Antibody mutations at a loop-rich site on a copper-binding protein

A surface that mixes aromatic rings, histidines and charged side chains poses a chemical problem: a binder has to cover nonpolar groups without stranding polar ones away from water. The target here, a plastocyanin/azurin family copper-binding protein from Roseobacteraceae, presented such a surface to an antibody Fv. All structures and binding effects described here were predicted by computer, and none was measured.

Target sequence: MVRIHRFEFQPALVKVHVGDRIKWTNLDIAPHTATADAHGWDTQELSKGQSAEILVTEGMELGYFCAFHPHMKGTIEII

Starting antibody: VH: EVQLVESGGGLVQPGGSLRLSCAASGFTDEFSRYSWVRQAPGKGLEWVASILLLINKRDYADSVKGRFTISADTSKNTAYLQMNSLRAEDTAVYYCARYDPDEFSFRLWGQGTLVTVSS VL: DIQMTQSPSSLSASVGDRVTITCRASQDIIYLLAWYQQKPGKAPKLLIYSASNLHSGVPSRFSGSGSGTDFTLTISSLQPEDFATYYCQQLITMPHTFGQGTKVEIK

Numbering runs sequentially along each chain and follows no antibody scheme. Antibody residues are marked heavy-chain or light-chain, and the partners they touched all belong to the target. A script made each variant from the parent sequence, meaning the best design up to that point.

The first variant was heavy-chain p.Ile55Phe / light-chain p.Ile92Val. The heavy-chain isoleucine had rested on target Phe68, and the light-chain one on Phe7 and Ile29. The variant was predicted to bind worse and was dropped. It could not be placed reliably on the target, so no contacts were available to explain the decline.

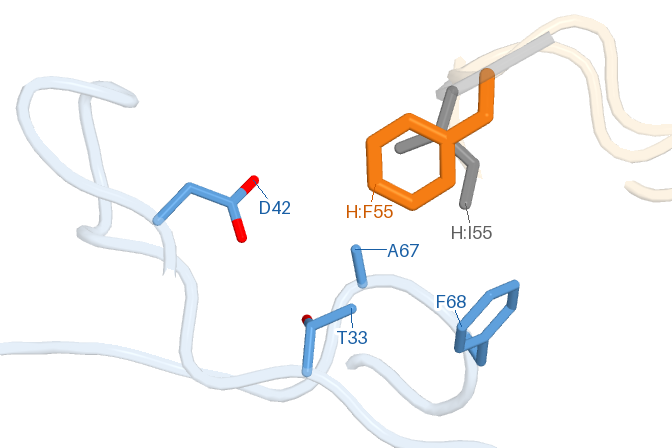
Heavy-chain p.Ile55Phe, with the old side chain gray, the new one orange, and target Thr33, Asp42, Ala67 and Phe68 blue. These views use one predicted model apiece and draw its polar contacts as dashes; some don't hold up in repeat predictions, and the text doesn't count them.

Heavy-chain p.Pro101Asp / light-chain p.Leu32Val changed a CDR-H3 proline that grazed target Pro70 and His71, and a CDR-L1 leucine lying against Phe7. Computed binding went up, and both mutations entered the parent sequence. The aspartate nestled against His69, Pro70 and His71, hydrogen bonding to the backbone and side chain of His71, while the valine stayed on Phe7. Heavy-chain Arg33 also gained a hydrogen bond to the Phe68 backbone. Satisfying these polar groups probably helped, although this variant did not separate the two mutations.

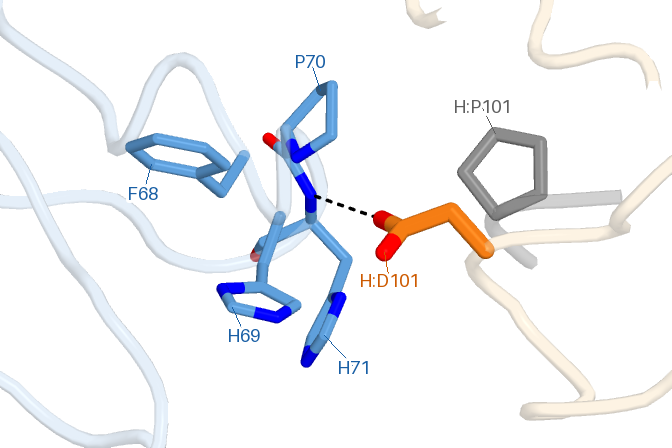
Heavy-chain p.Pro101Asp beside target Phe68, His69, Pro70 and His71.

In heavy-chain p.Asp102Pro / light-chain p.Ile30Met, the outgoing aspartate had only brushed target His71, and the isoleucine had leaned on Arg6. Predicted affinity was higher, so both were kept. The proline settled against His71, and the methionine reached Phe7 as well as Arg6. Heavy-chain Ile55 picked up Ala67, though heavy-chain Arg33 lost its hydrogen bond and heavy-chain Phe104 left His71. A stiffer loop or the longer reach of methionine may have outweighed those losses.

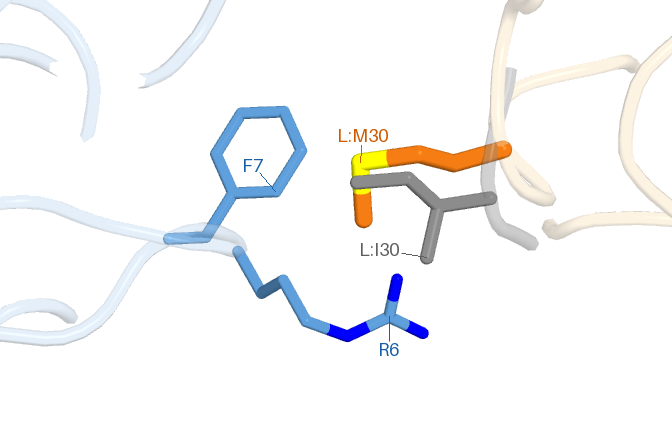
Light-chain p.Ile30Met with target Arg6 and Phe7.

Light-chain p.Thr93Ile replaced a CDR-L3 threonine that scarcely reached target Ile29. This variant was expected to be a stronger binder and became the parent sequence. The isoleucine packed against Ile29, suggesting that this aliphatic residue preferred a larger, nonpolar neighbor. Heavy-chain Arg33 and Phe104 recovered their lost contacts, while heavy-chain Ile55 released Ala67.

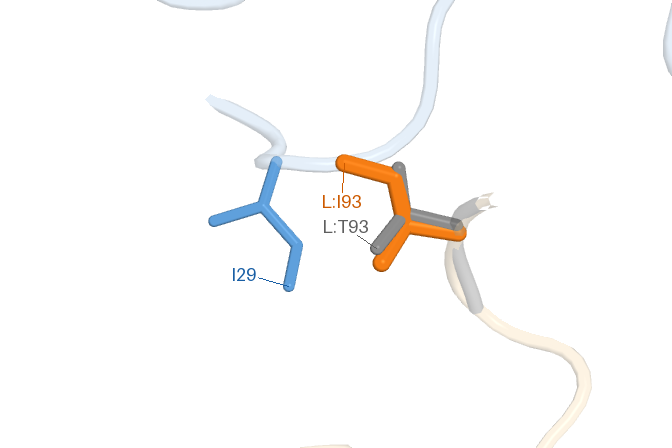
Light-chain p.Thr93Ile next to target Ile29.

Heavy-chain p.Asp101Pro / light-chain p.Tyr31Lys exchanged the aspartate bonded to target His71 and a tyrosine that skimmed Arg6 and Phe7. Computed binding went down sharply, and the pair was discarded. The proline held only Pro70, the lysine found no lasting partner, and heavy-chain Arg33 lost its bond, although heavy-chain Phe104 gained His69. Proline's side chain cannot hydrogen bond, which likely contributed to the fall.

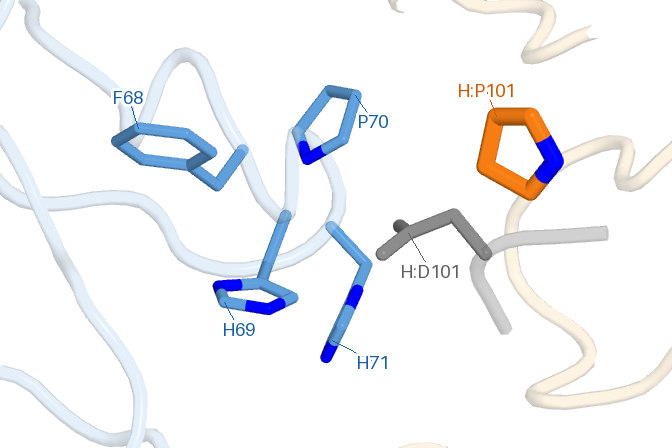
Heavy-chain p.Asp101Pro with target Phe68, His69, Pro70 and His71.

Light-chain p.Tyr31Phe took the hydroxyl off that same tyrosine at the fringe of target Arg6 and Phe7. Predicted affinity was about the same, so the tyrosine stayed. The phenylalanine sat more firmly on Phe7, but neither that contact nor the hydroxyl seemed to matter much.

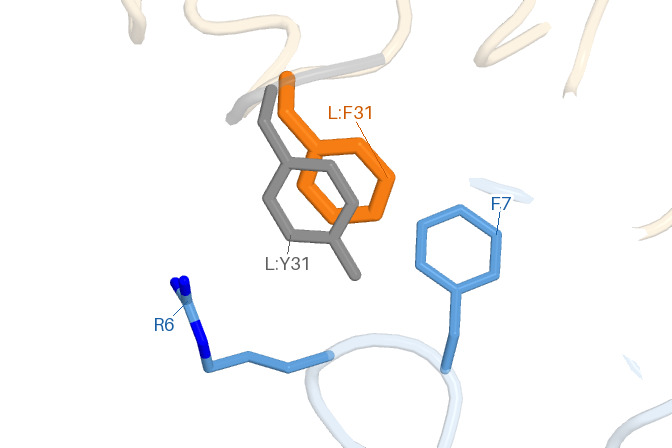
Light-chain p.Tyr31Phe near target Arg6 and Phe7.

Heavy-chain p.Lys57Arg/p.Phe104Leu altered a CDR-H2 lysine salt-bridged to target Glu45 and a CDR-H3 phenylalanine spanning Phe7 and His71. The variant was expected to be a weaker binder and was set aside. The arginine preserved the salt bridge and added contact with Phe68, but the leucine retained only Phe7, and the heavy-chain Arg33 bond disappeared. Leucine may have been too small to span the gap that the ring had covered.

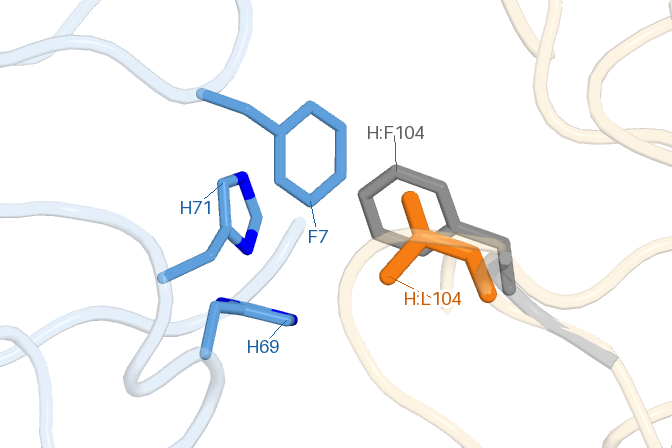
Heavy-chain p.Phe104Leu among target Phe7, His69 and His71.

Heavy-chain p.Tyr99Asp changed a CDR-H3 tyrosine in faint contact with target His69. Predicted affinity was lower, and the parent sequence stood. The aspartate made no consistent contact, heavy-chain Phe104 gained His69, and heavy-chain Arg33 lost its bond to Phe68. The tyrosine may have supported neighboring side chains despite touching little of the target itself.

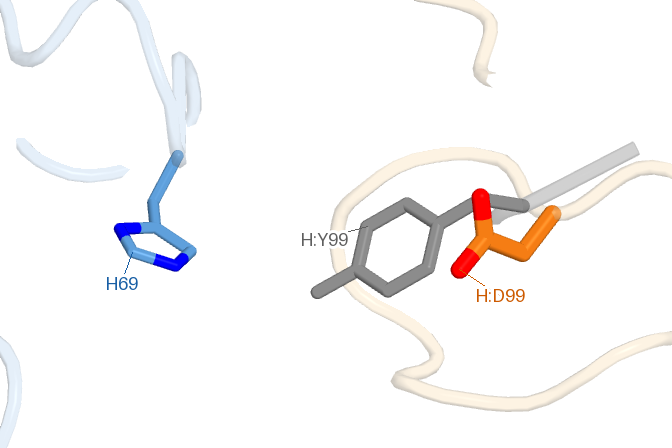
Heavy-chain p.Tyr99Asp near target His69.

Next came heavy-chain p.Phe104Tyr / light-chain p.Met30Asn, at the ring on target Phe7 and His71 and the methionine on Arg6 and Phe7. It was predicted to bind far worse and was not kept. The tyrosine retained the ring's contacts, added His69 and hydrogen bonded to His71. The asparagine, however, merely brushed Arg6, and heavy-chain Leu54 lost His39. Losing the methionine's nonpolar surface was a plausible cause, though the tyrosine could also have carried a cost.

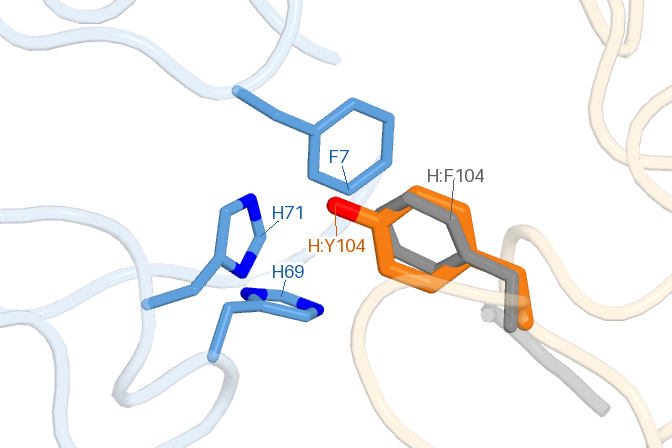
Heavy-chain p.Phe104Tyr with target Phe7, His69 and His71.

Heavy-chain p.Leu54Gln / light-chain p.Tyr31Arg replaced a CDR-H2 leucine seated against target His39, Phe65 and Ala67, along with the tyrosine bordering Arg6 and Phe7. Predicted affinity was much lower, and neither mutation was retained. The glutamine hydrogen bonded to His39 and kept Phe65 but lost Ala67, while the arginine had no stable partner. The new bond may have been poor payment for putting an amide on a largely nonpolar patch.

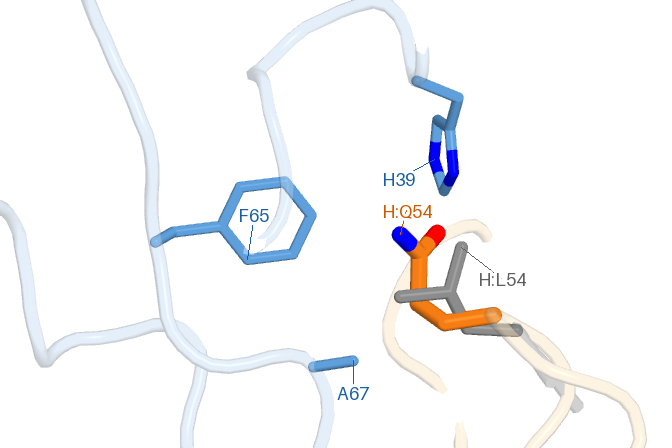
Heavy-chain p.Leu54Gln beside target His39, Phe65 and Ala67.

Heavy-chain p.Tyr99Arg / light-chain p.Ile93Val involved the tyrosine grazing target His69 and the isoleucine on Ile29. Computed binding dropped steeply, leaving the parent sequence in place. Both new residues kept those contacts, but in the heavy chain Arg33 lost its bond, Asp101 lost His69, and Phe104 gained it. As with aspartate, a charge at heavy-chain position 99 may have unsettled its neighbors, though the smaller valine could have contributed.

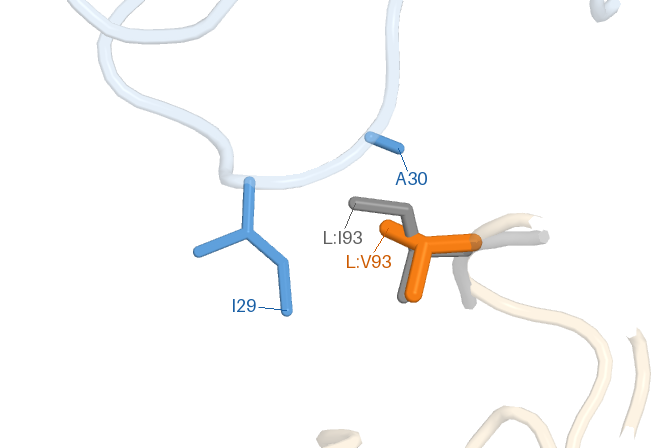
Light-chain p.Ile93Val with target Ile29 and Ala30.

Heavy-chain p.Glu30Arg reversed the charge of a CDR-H1 residue that had no persistent target contact. Computed binding was essentially unchanged, and the glutamate remained. The arginine only just reached Asp37 and His39, so the position was probably too peripheral for its charge to count.

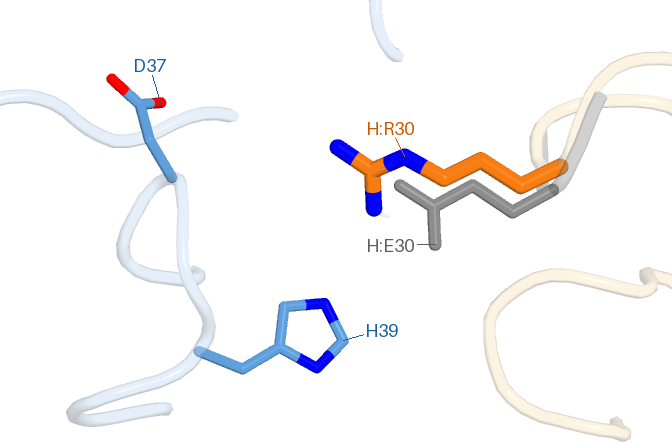
Heavy-chain p.Glu30Arg near target Asp37 and His39.

Heavy-chain p.Asp101Thr / light-chain p.Met30Glu swapped the aspartate lying along target His69, Pro70 and His71 and the methionine covering Arg6 and Phe7. The result was expected to be a much weaker binder and was dropped. The threonine still touched and hydrogen bonded to His71 but lost the backbone bond and the other packing, and heavy-chain Arg33 lost its bond too. The glutamate lay near target Asp28, so charge repulsion may have compounded the damage.

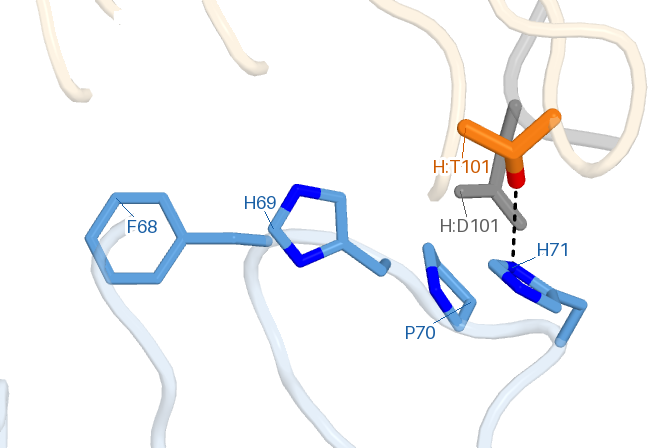
Heavy-chain p.Asp101Thr beside target Phe68, His69, Pro70 and His71.

Light-chain p.Val32Ile slightly enlarged the valine resting on target Phe7. The variant was predicted to bind about equally well, and valine was retained. Isoleucine met the same ring, suggesting that either branched side chain sufficed.

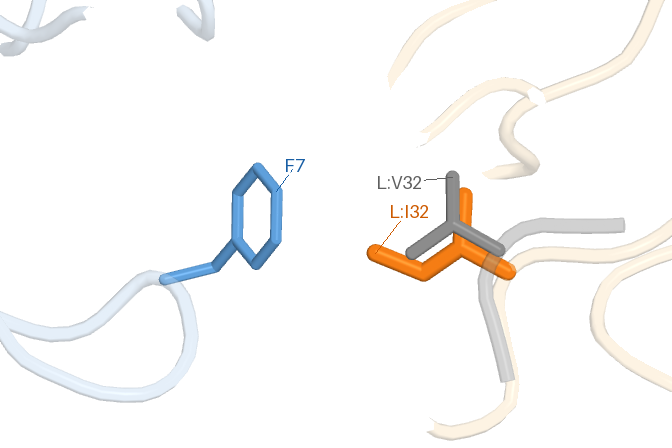
Light-chain p.Val32Ile next to target Phe7.

Heavy-chain p.Phe31Leu/p.Lys57Gly changed the CDR-H1 ring on target Phe65 and Pro70 and the lysine paired with Glu45. Predicted affinity was far lower, and the variant was discarded. The leucine kept only Pro70, and glycine left no side chain for the salt bridge. Heavy-chain Leu54 also lost His39, and heavy-chain Phe104 lost His71. Both the missing ring and the missing charge could have mattered.

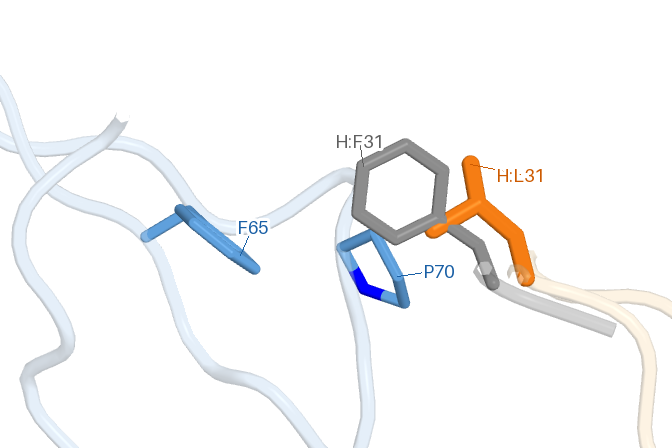
Heavy-chain p.Phe31Leu with target Phe65 and Pro70.

Heavy-chain p.Ile55Leu/p.Tyr99Leu replaced the isoleucine on target Phe68 and the tyrosine at the edge of His69. Computed binding went down, so neither was adopted. Heavy-chain Leu55 touched Ala67 and Phe68, but heavy-chain Leu99 had no steady partner. Elsewhere in that chain, Arg33 lost its bond, Leu54 lost His39, and Phe104 gained His69. The recurring pattern suggested that even an uncharged replacement could not supply the tyrosine's support.

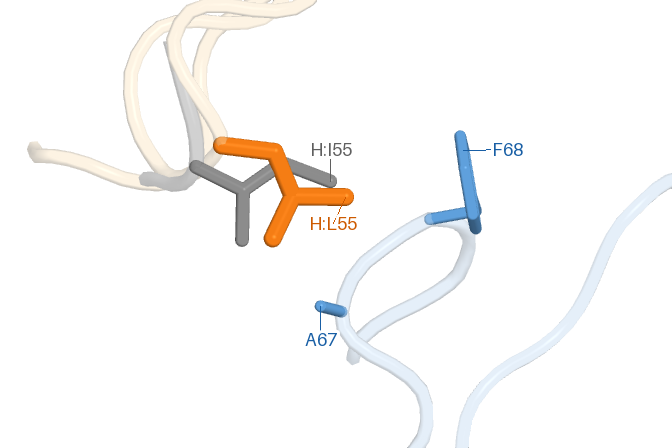
Heavy-chain p.Ile55Leu beside target Ala67 and Phe68.

Heavy-chain p.Phe31Leu/p.Phe104Val exchanged two rings, one on target Phe65 and Pro70 and the other on Phe7 and His71. This variant was predicted to bind much worse and was set aside. The leucine again missed Phe65, while the valine lost Phe7 and hardly reached His71. The smaller side chains probably left the target's aromatic surfaces poorly covered.

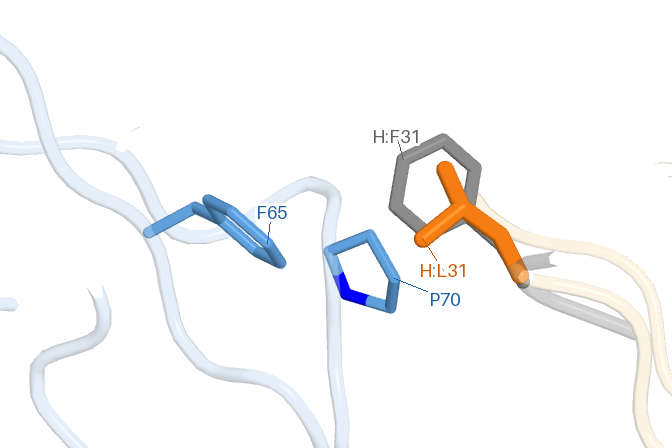
Heavy-chain p.Phe31Leu near target Phe65 and Pro70.

The best design overall carried heavy-chain p.Pro101Asp/p.Asp102Pro and light-chain p.Ile30Met/p.Leu32Val/p.Thr93Ile. It was predicted to bind far better than the starting antibody, with moderate confidence in the modelled interface.

Final antibody: VH: EVQLVESGGGLVQPGGSLRLSCAASGFTDEFSRYSWVRQAPGKGLEWVASILLLINKRDYADSVKGRFTISADTSKNTAYLQMNSLRAEDTAVYYCARYDDPEFSFRLWGQGTLVTVSS VL: DIQMTQSPSSLSASVGDRVTITCRASQDIMYVLAWYQQKPGKAPKLLIYSASNLHSGVPSRFSGSGSGTDFTLTISSLQPEDFATYYCQQLIIMPHTFGQGTKVEIK

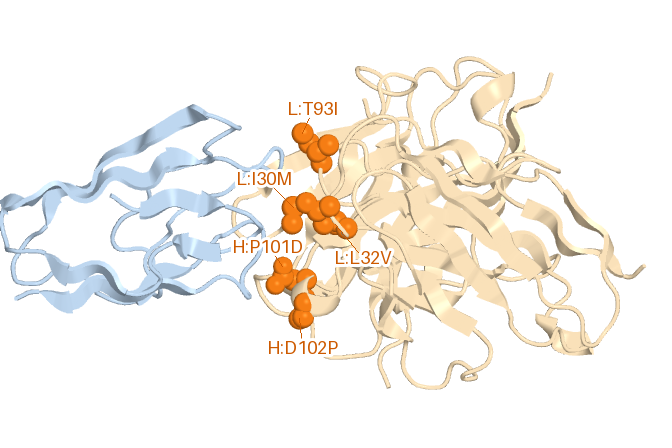
The whole final complex, with the target pale blue, the antibody pale orange, and side chains that differ from the start as orange spheres.

The predictions favored broad nonpolar coverage with well-placed polar anchors. Those anchors were heavy-chain Asp101 at target His71, heavy-chain Arg33 at the Phe68 backbone, and a positive side chain at heavy-chain position 57 opposite Glu45. Around them, the favored design had aromatic rings at heavy-chain positions 31 (on Phe65 and Pro70) and 104 (on Phe7 and His71), with aliphatic heavy-chain Leu52, Leu54 and Ile55 covering His39, Phe65, Ala67 and Phe68. Nonpolar light-chain Met30, Val32, Ile92 and Ile93 covered Arg6, Phe7 and Ile29.

The predictions also favored keeping heavy-chain Tyr99 despite its slight contact, while tolerating a charge reversal at heavy-chain position 30 and conservative changes at light-chain positions 31 and 32. They went against variants that shrank the aromatic rings, replaced heavy-chain Asp101, removed the salt bridge, or put polar side chains at heavy-chain position 54 or light-chain position 30. These cautions came from paired mutations, so the share of each position remained an inference.